Antibody variants against a Nocardia alanine, arginine and proline rich protein

The target is an alanine, arginine and proline rich protein from Nocardia, possibly a single domain of it. Its site combines strands bearing hydrophobic and charged side chains with a largely nonpolar helical patch.

Target sequence: MSLAVRGACARNAPRSSPTAQGFAEKAVRLVLEVADRRRPVDQLRAVAEPMVLAAIRTMLTQNLVPGSGLGSATLTRVRVTPDDAGAAEVFACYQRGPRTLALAGRVEFAKDRWRLVALRLF

Starting antibody Fv: VH: EVQLVQSGAEVKKPGASVKVSCKASGYNFTDYEMHWVRQAPGQGLEWIGGIIPDFGIPIYRRKFQGRVTMTADTSTSTVYMELSSLRSEDTAVYYCARSRFFTLYYWGQGTLVTVSS VL: DVQVTQSPSSLSASVGDRVTITCRSSQSLIFLLLKSGLSWYLHKPGKAPQLLIYEVSKRASGVPDRFSGSGSGTDFTLTISSLQPEDFATYYCMQVTRSSYTFGQGTKVEIK

The predicted pose of the binder on its target:
Amino acid sequence: MSLAVRGACARNAPRSSPTAQGFAEKAVRLVLEVADRRRPVDQLRAVAEPMVLAAIRTMLTQNLVPGSGLGSATLTRVRVTPDDAGAAEVFACYQRGPRTLALAGRVEFAKDRWRLVALRLF
Amino acid sequence: EVQLVQSGAEVKKPGASVKVSCKASGYNFTDYEMHWVRQAPGQGLEWIGGIIPDFGIPIYRRKFQGRVTMTADTSTSTVYMELSSLRSEDTAVYYCARSRFFTLYYWGQGTLVTVSS
Amino acid sequence: DVQVTQSPSSLSASVGDRVTITCRSSQSLIFLLLKSGLSWYLHKPGKAPQLLIYEVSKRASGVPDRFSGSGSGTDFTLTISSLQPEDFATYYCMQVTRSSYTFGQGTKVEIK
């Protein structure tokens, strides 16, 4: 039997509240696809505040995306921690080649929809 | 009630390592980042790094990259910070702090690390 | 590389005075994804730091309403509208960027 190392991000399926978790998974997936240059950055308008979109554009322009030379990101887990009314903290991990990377963010519910209002890529 | 309880004071010689612990209680340990901040005598607060305990993924300030290791033990709800190759300027009070929404809400009591010949 | 500068480094004031402390970032926090990444802390000798203000202007639980925060872009302000004896401390702003949590150098508020 192999004692193969199990990464902290080895989980495949999320368990969560259907609204905040579902939105966060979709938003993070779109961010990673944009960061991979597989989608135009403007597609983030549907899920992110303008300042988040502008900052991602800057990362792409200045080649600041973590692990960008290691291939496409594969999202492995999204964890959502709701606050009181209208907000949740988001953590995600993903793989680029042999490297495990992380993302932290914040989503807020306002005007009958969720939006990504803050984001850090590691 | 959220509590962060740190290990006791340490006295070390230059070149040694120190490992400071921070035991969390009163919340779901894996739900939040844990960070480390220090204050040297007569100086301001300085961020060292943080860890996402559920993922075990640390993020270090560039200044400390290569000398610091942060780990988390979810079974004991404890984070650790190990700083190696100690110098006299590493003498400081070291704090753990729980982050939420990029803000350091709750702080440990601090651990004095003294590096002297 | 983002730099965070507080002004003044120290000040002397009397109970009842209005105190204003500024915090300046070398880059706009809005462009750094982090409109919520500016917070203020109080620190007294022998005690752990205490959160005062988060997200620029929101008071943490239990913080008196004499404390207020404001600002945008690169310039932020903590105001204490009427200084009390327990407010003599060192105050820090902190900014979160993509790569770092950066404290200002601190502002020591001393009794005159």

All structures here are computed, and the binding outcomes are judged from those models rather than measured. Numbering is sequential along each chain. Each mutant is built on and compared with the reference, the best design so far.

The first mutant combines heavy-chain G56L/F101W with light-chain L33T/Y101L. Heavy-chain Gly56 has no steady contact, while Phe101 lies against target Asp83, Ala88, Glu89 and Arg106. Light-chain Leu33 touches target Val52 and Leu119, and Tyr101 hydrogen-bonds to target Arg120. With these substitutions, predicted affinity falls sharply. The complex cannot be modelled reliably, so the contacts cannot show which change is responsible.

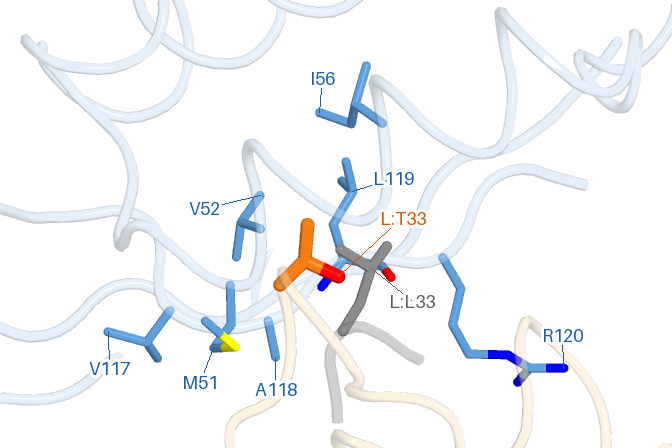
Light-chain L33T is overlaid on the reference pose near target Val52 and Leu119, with the old side chain gray, the new one orange and target residues blue. These views use one predicted model apiece and draw its polar contacts as dashes; the description keeps to bonds found in a majority of the models.

Heavy-chain D31L/R100K/F101Q comes with light-chain S99N. Heavy-chain Asp31 and Arg100 form salt bridges with target Arg79 and Asp83 respectively, Phe101 rests on the strands, and light-chain Ser99 grazes target Arg120. This mutant is predicted to bind far more loosely, and again has no reliable pose. Both mutants replace heavy-chain Phe101, which suggests that its ring matters, though neither isolates it.

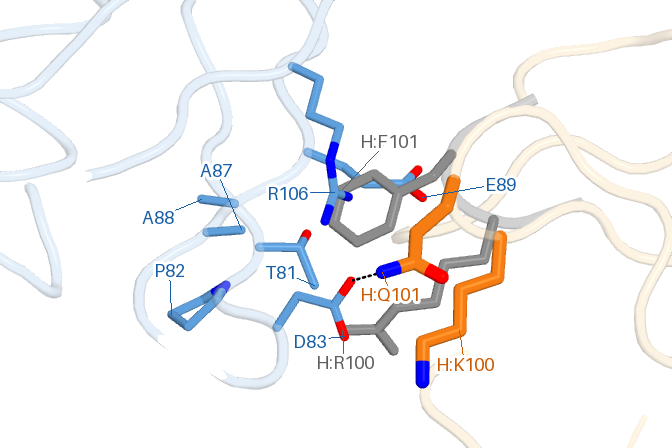
Heavy-chain R100K/F101Q is shown with target Asp83, Glu89 and Arg106.

Light-chain R98V replaces an arginine that touches target Met59 and Leu64 and hydrogen-bonds to the latter's backbone. If it is introduced, binding is expected to improve greatly, and this mutant becomes the reference. Valine keeps the Met59 contact and gains a backbone-to-backbone hydrogen bond with target Leu121. A compact hydrophobic side chain probably suits this nonpolar patch and lets the backbones meet.

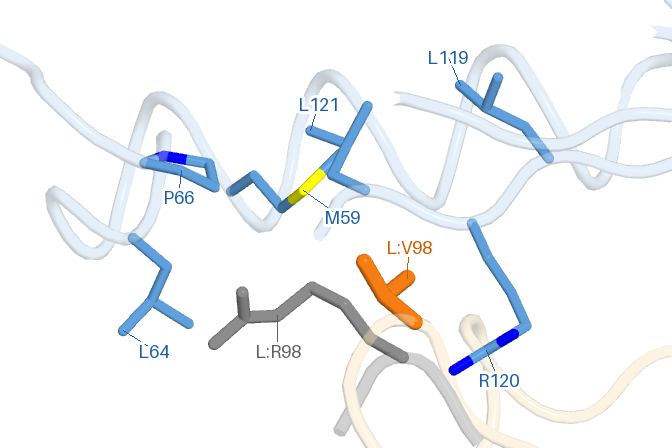
Light-chain R98V is shown with target Met59, Leu64 and Leu121.

Heavy-chain D31E/I52R changes the aspartate paired with target Arg79 and an isoleucine touching target Phe91 and Phe122. Predicted affinity is diminished versus the reference. Glutamate preserves the salt bridge, but the new arginine loses Phe122 and sits near target Arg79. Repulsion between the positive charges is a plausible cause, although the substitutions are not tested separately.

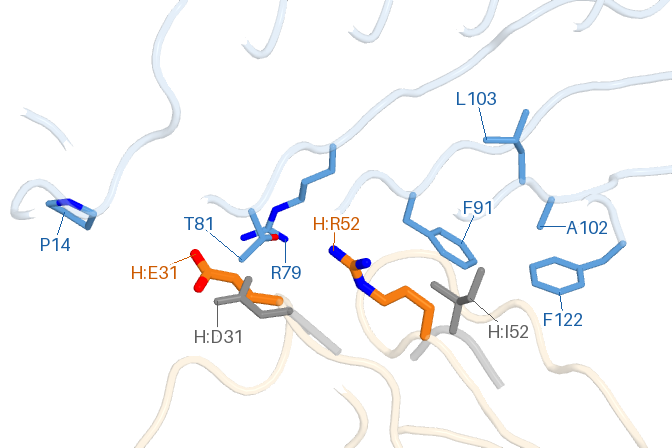
Heavy-chain D31E/I52R is shown with target Arg79, Phe91 and Phe122.

Heavy-chain Y32D accompanies light-chain L32T/V98A/Y101V. Heavy-chain Tyr32 brushes target Glu89 and Phe91. Light-chain Leu32 has no steady contact, Val98 meets target Met59 and Leu121, and Tyr101 lies against target Arg120. With these changes, modelled affinity falls steeply. Alanine retains the contacts of light-chain position 98, while valine at 101 scarcely reaches Arg120. Lost aromatic packing may contribute.

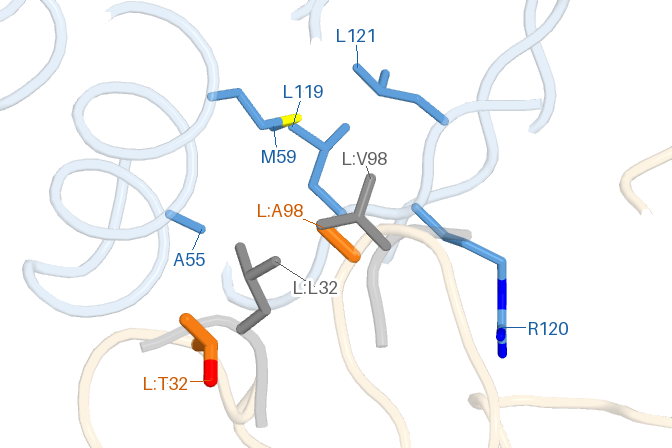
Light-chain L32T/V98A is shown with target Ala55, Met59 and Leu121.

Heavy-chain D31Y is combined with light-chain L32A/S99G/Y101F. Heavy-chain Asp31 pairs with target Arg79. Light-chain Leu32 has no steady partner, Ser99 skims target Arg120 and Leu121, and Tyr101 rests on that arginine. The mutant binds more loosely in the prediction. Phenylalanine keeps the Arg120 packing, but the Arg79 salt bridge from position 31 disappears, and heavy-chain Phe101 loses target Asp83 and Ala88. Either loss could matter.

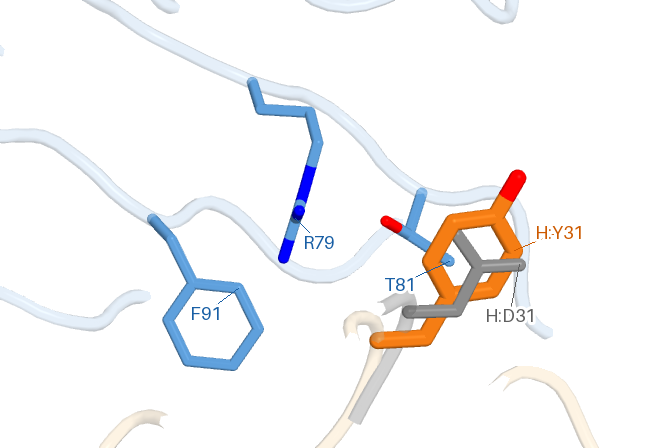
Heavy-chain D31Y is shown with target Arg79, Thr81 and Phe91.

Light-chain F31L/V98I replaces a phenylalanine that grazes target Ala55 and Thr58 and the valine beside target Met59. If both are introduced, computed binding improves, and the pair is carried forward. Isoleucine keeps the backbone hydrogen bond and adds packing against target Leu119 and Leu121, while the new leucine makes no steady contact. Fuller coverage of the hydrophobic patch is a likely reason, though neither substitution is isolated.

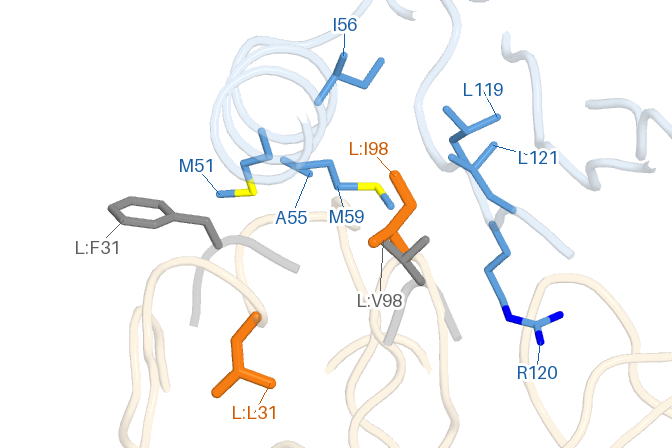
Light-chain F31L/V98I is shown with target Ala55, Met59, Leu119 and Leu121.

Heavy-chain I52L/F102I alters the isoleucine on target Phe91 and Phe122 and a ring spanning target Ala104, Gly105, Ala118 and Arg120. Predicted affinity is lower than that of the reference. Leucine keeps the same partners, but isoleucine at 102 retains only Arg120, and heavy-chain Phe101 loses target Ala87 and Ala88. The smaller side chain probably cannot cover the flat surface left by alanine and glycine.

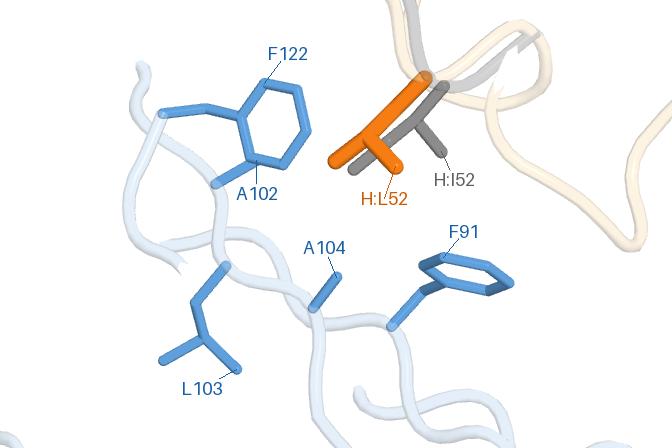
Heavy-chain I52L is shown with target Phe91 and Phe122.

Light-chain L34V shortens a leucine touching target Ala118. With it, predicted affinity stays about where it was, and the reference is unchanged. Valine only brushes target Met51, while light-chain Leu31 picks up target Thr58, perhaps offsetting the lost contact.

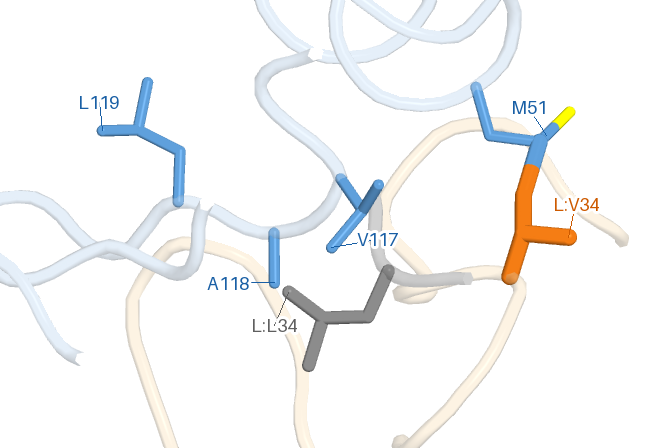
Light-chain L34V is shown with target Met51 and Ala118.

Heavy-chain E33Y replaces a glutamate that touches target Phe91 and Phe122 and forms a salt bridge with target Arg120, close to the like charge of target Glu89. This mutant is predicted to bind much more loosely. Tyrosine keeps the aromatic contacts without the salt bridge, and heavy-chain Thr30, Ile52 and Ile57 lose contacts too. The rigid ring may displace its neighbors, compounding the lost charge pairing.

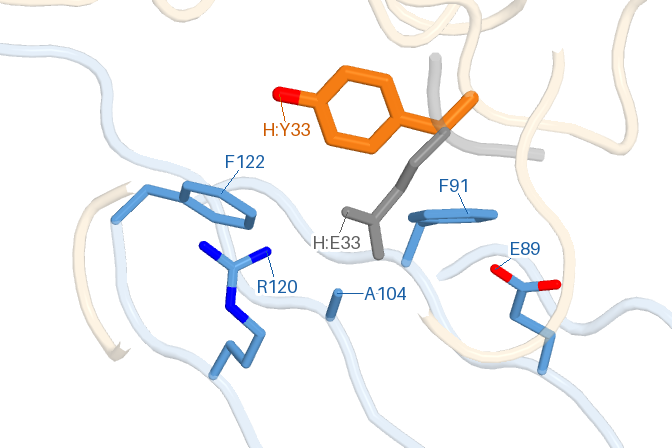
Heavy-chain E33Y is shown with target Glu89, Phe91, Arg120 and Phe122.

Heavy-chain E33H/D54N/I57R comes with light-chain T97A. Besides that same glutamate, it changes heavy-chain Asp54, paired with target Arg77 and Arg79, and Ile57, which lies along target Thr100 to Ala102. Light-chain Thr97 grazes target Leu119 and Arg120. If these are introduced, binding is expected to weaken greatly. The pose shifts, histidine keeps only Phe91, and the new asparagine and arginine lose their positions' former partners. A long, charged residue probably fits poorly where isoleucine lay, but the causes cannot be separated.

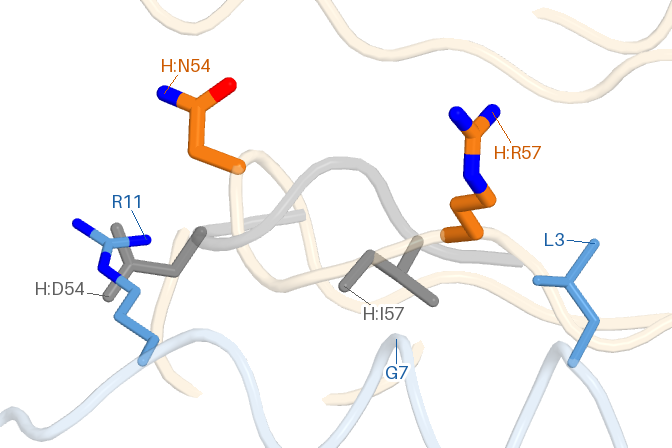
Heavy-chain D54N/I57R is shown near target Leu3, Gly7 and Arg11, with the old binder overlaid on the new pose.

Heavy-chain H35S and light-chain E55D replace a histidine that just reaches target Arg120 and a glutamate paired with target Arg106. Predicted affinity is roughly retained, and the reference stays. Serine makes no steady contact, and aspartate preserves the salt bridge, suggesting that either acid can serve.

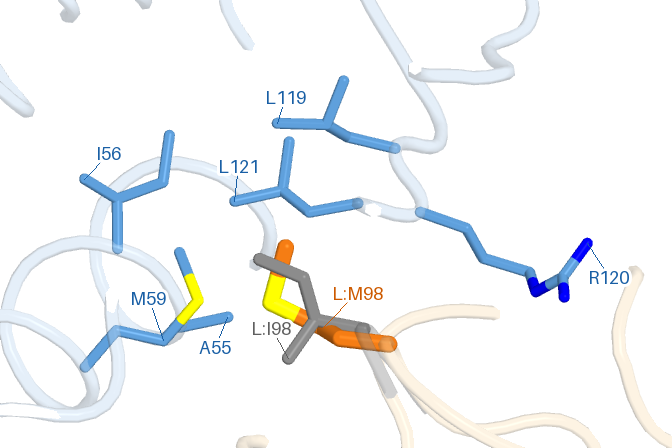
Light-chain I98M, a separate mutant, is shown with target Ala55, Met59, Leu119 and Leu121.

Light-chain I98M changes the isoleucine against target Met59, Leu119 and Leu121. With it, computed affinity falls. Methionine keeps the backbone hydrogen bond and reaches target Ala55 but stops packing against Leu121, and heavy-chain Phe101 loses its backbone hydrogen bond to target Glu89. A branched, less flexible side chain seems to fit better.

Heavy-chain F55Y and light-chain L34A alter a ring lying on target Arg77, Phe91, Ala92 and Cys93, and the leucine on target Ala118. The mutant is predicted to bind more loosely. Tyrosine hydrogen-bonds to the Phe91 backbone but loses Arg77, and alanine has no steady contact. The new bond may not repay the cost of burying a hydroxyl and losing packing.

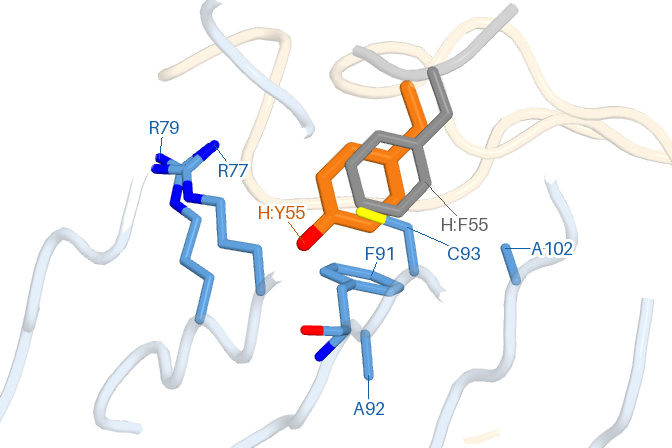
Heavy-chain F55Y is shown with target Arg77, Phe91 and Cys93.



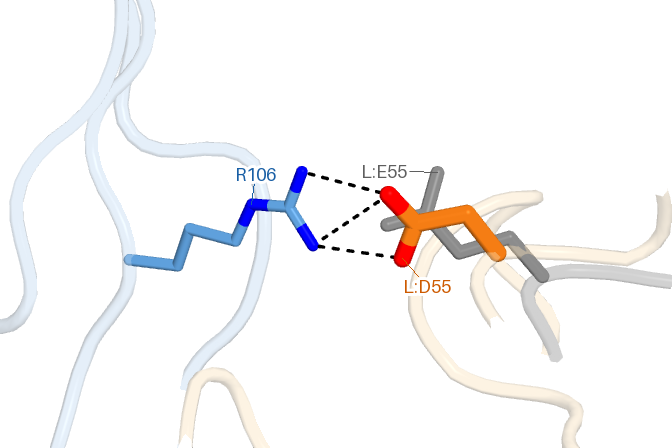
Light-chain E55D is shown with target Arg106.

Heavy-chain E33M/D54V is combined with light-chain L31F/S36N. Heavy-chain Glu33 pairs with target Arg120, and Asp54 with target Arg77 and Arg79, while neither light-chain residue has a steady contact. If these are introduced, modelled binding improves, making this the reference. The pose shifts and those salt bridges go. Methionine rests on target Phe91 and valine on Arg79, while the new light-chain residues touch the target only lightly. Heavy-chain Phe55 gains target Val78, and light-chain Val96 and Thr97 gain backbone hydrogen bonds to Arg120. These gains and relief of repulsion near target Glu89 may outweigh the losses, but no single substitution can be credited.

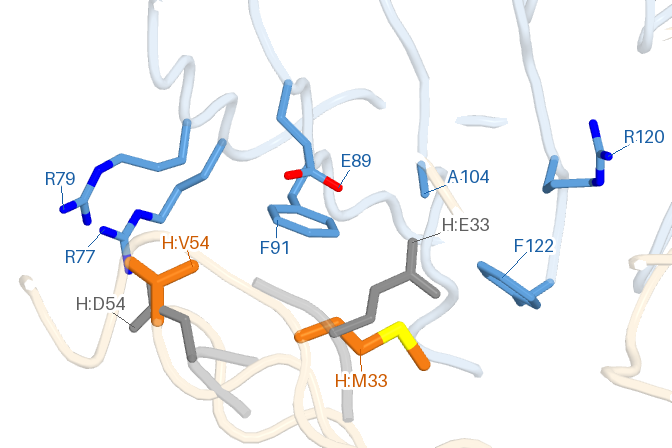
Heavy-chain E33M/D54V is shown with target Arg79, Glu89, Phe91 and Arg120.

Heavy-chain S99G/F102V accompanies light-chain G37P/T97V. Heavy-chain Ser99 skims target Glu89, and Phe102 covers target Ala104, Gly105, Ala118 and Arg120. Light-chain Gly37 grazes that arginine, and Thr97 makes a backbone hydrogen bond to it. Predicted affinity is diminished. Valine at heavy-chain 102 hardly reaches Arg120, and the other new residues make no steady contact. As with F102I, heavy-chain Phe101 loses target Ala87 and Ala88, so the adjacent rings may support each other.

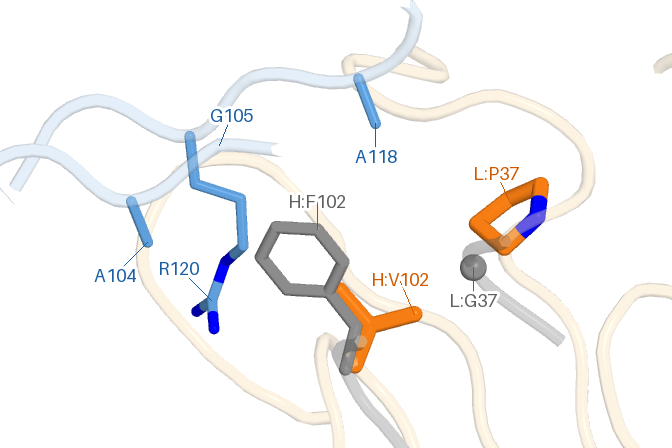
Heavy-chain F102V and light-chain G37P are shown with target Ala104, Gly105, Ala118 and Arg120.

The best design carries heavy-chain E33M/D54V and light-chain S36N/R98I, with light-chain position 31 back at phenylalanine. Its interface is confidently modelled, and it is predicted to bind far better than the start.

Final sequence: VH: EVQLVQSGAEVKKPGASVKVSCKASGYNFTDYMMHWVRQAPGQGLEWIGGIIPVFGIPIYRRKFQGRVTMTADTSTSTVYMELSSLRSEDTAVYYCARSRFFTLYYWGQGTLVTVSS VL: DVQVTQSPSSLSASVGDRVTITCRSSQSLIFLLLKNGLSWYLHKPGKAPQLLIYEVSKRASGVPDRFSGSGSGTDFTLTISSLQPEDFATYYCMQVTISSYTFGQGTKVEIK

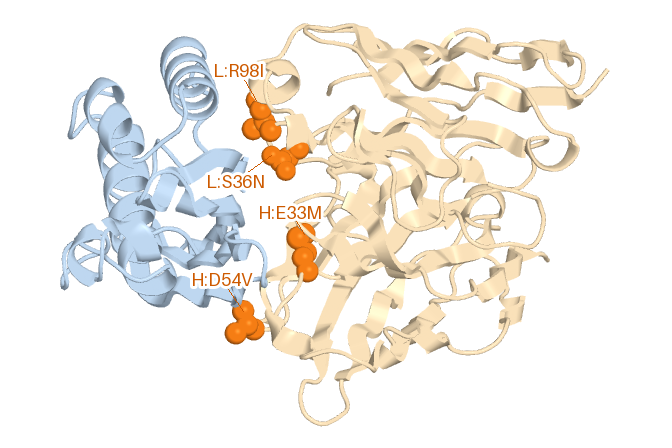
The final complex has the target in pale blue, the binder in pale orange and side chains that differ from the start as orange spheres.

The predictions favor hydrophobic coverage of the target's strands: phenylalanines at heavy-chain 55, 101 and 102, isoleucines at 52, 57 and 59, and, as part of a combined change, Met33 and Val54. Charge pairs remain from heavy-chain Asp31 to target Arg79, heavy-chain Arg100 to target Asp83, and an acid at light-chain 55 to target Arg106, while light-chain positions 96 and 97 hold target Arg120 through backbone hydrogen bonds. Light-chain 98 does best with valine or isoleucine, although it is not among the steady contacts in the final pose. The predictions disfavor arginine or methionine there and tyrosine at heavy-chain 33. On the weaker evidence of combined substitutions, they also disfavor arginine at heavy-chain 52 or 57, removing the acid at heavy-chain 31, and replacing the heavy-chain interface phenylalanines.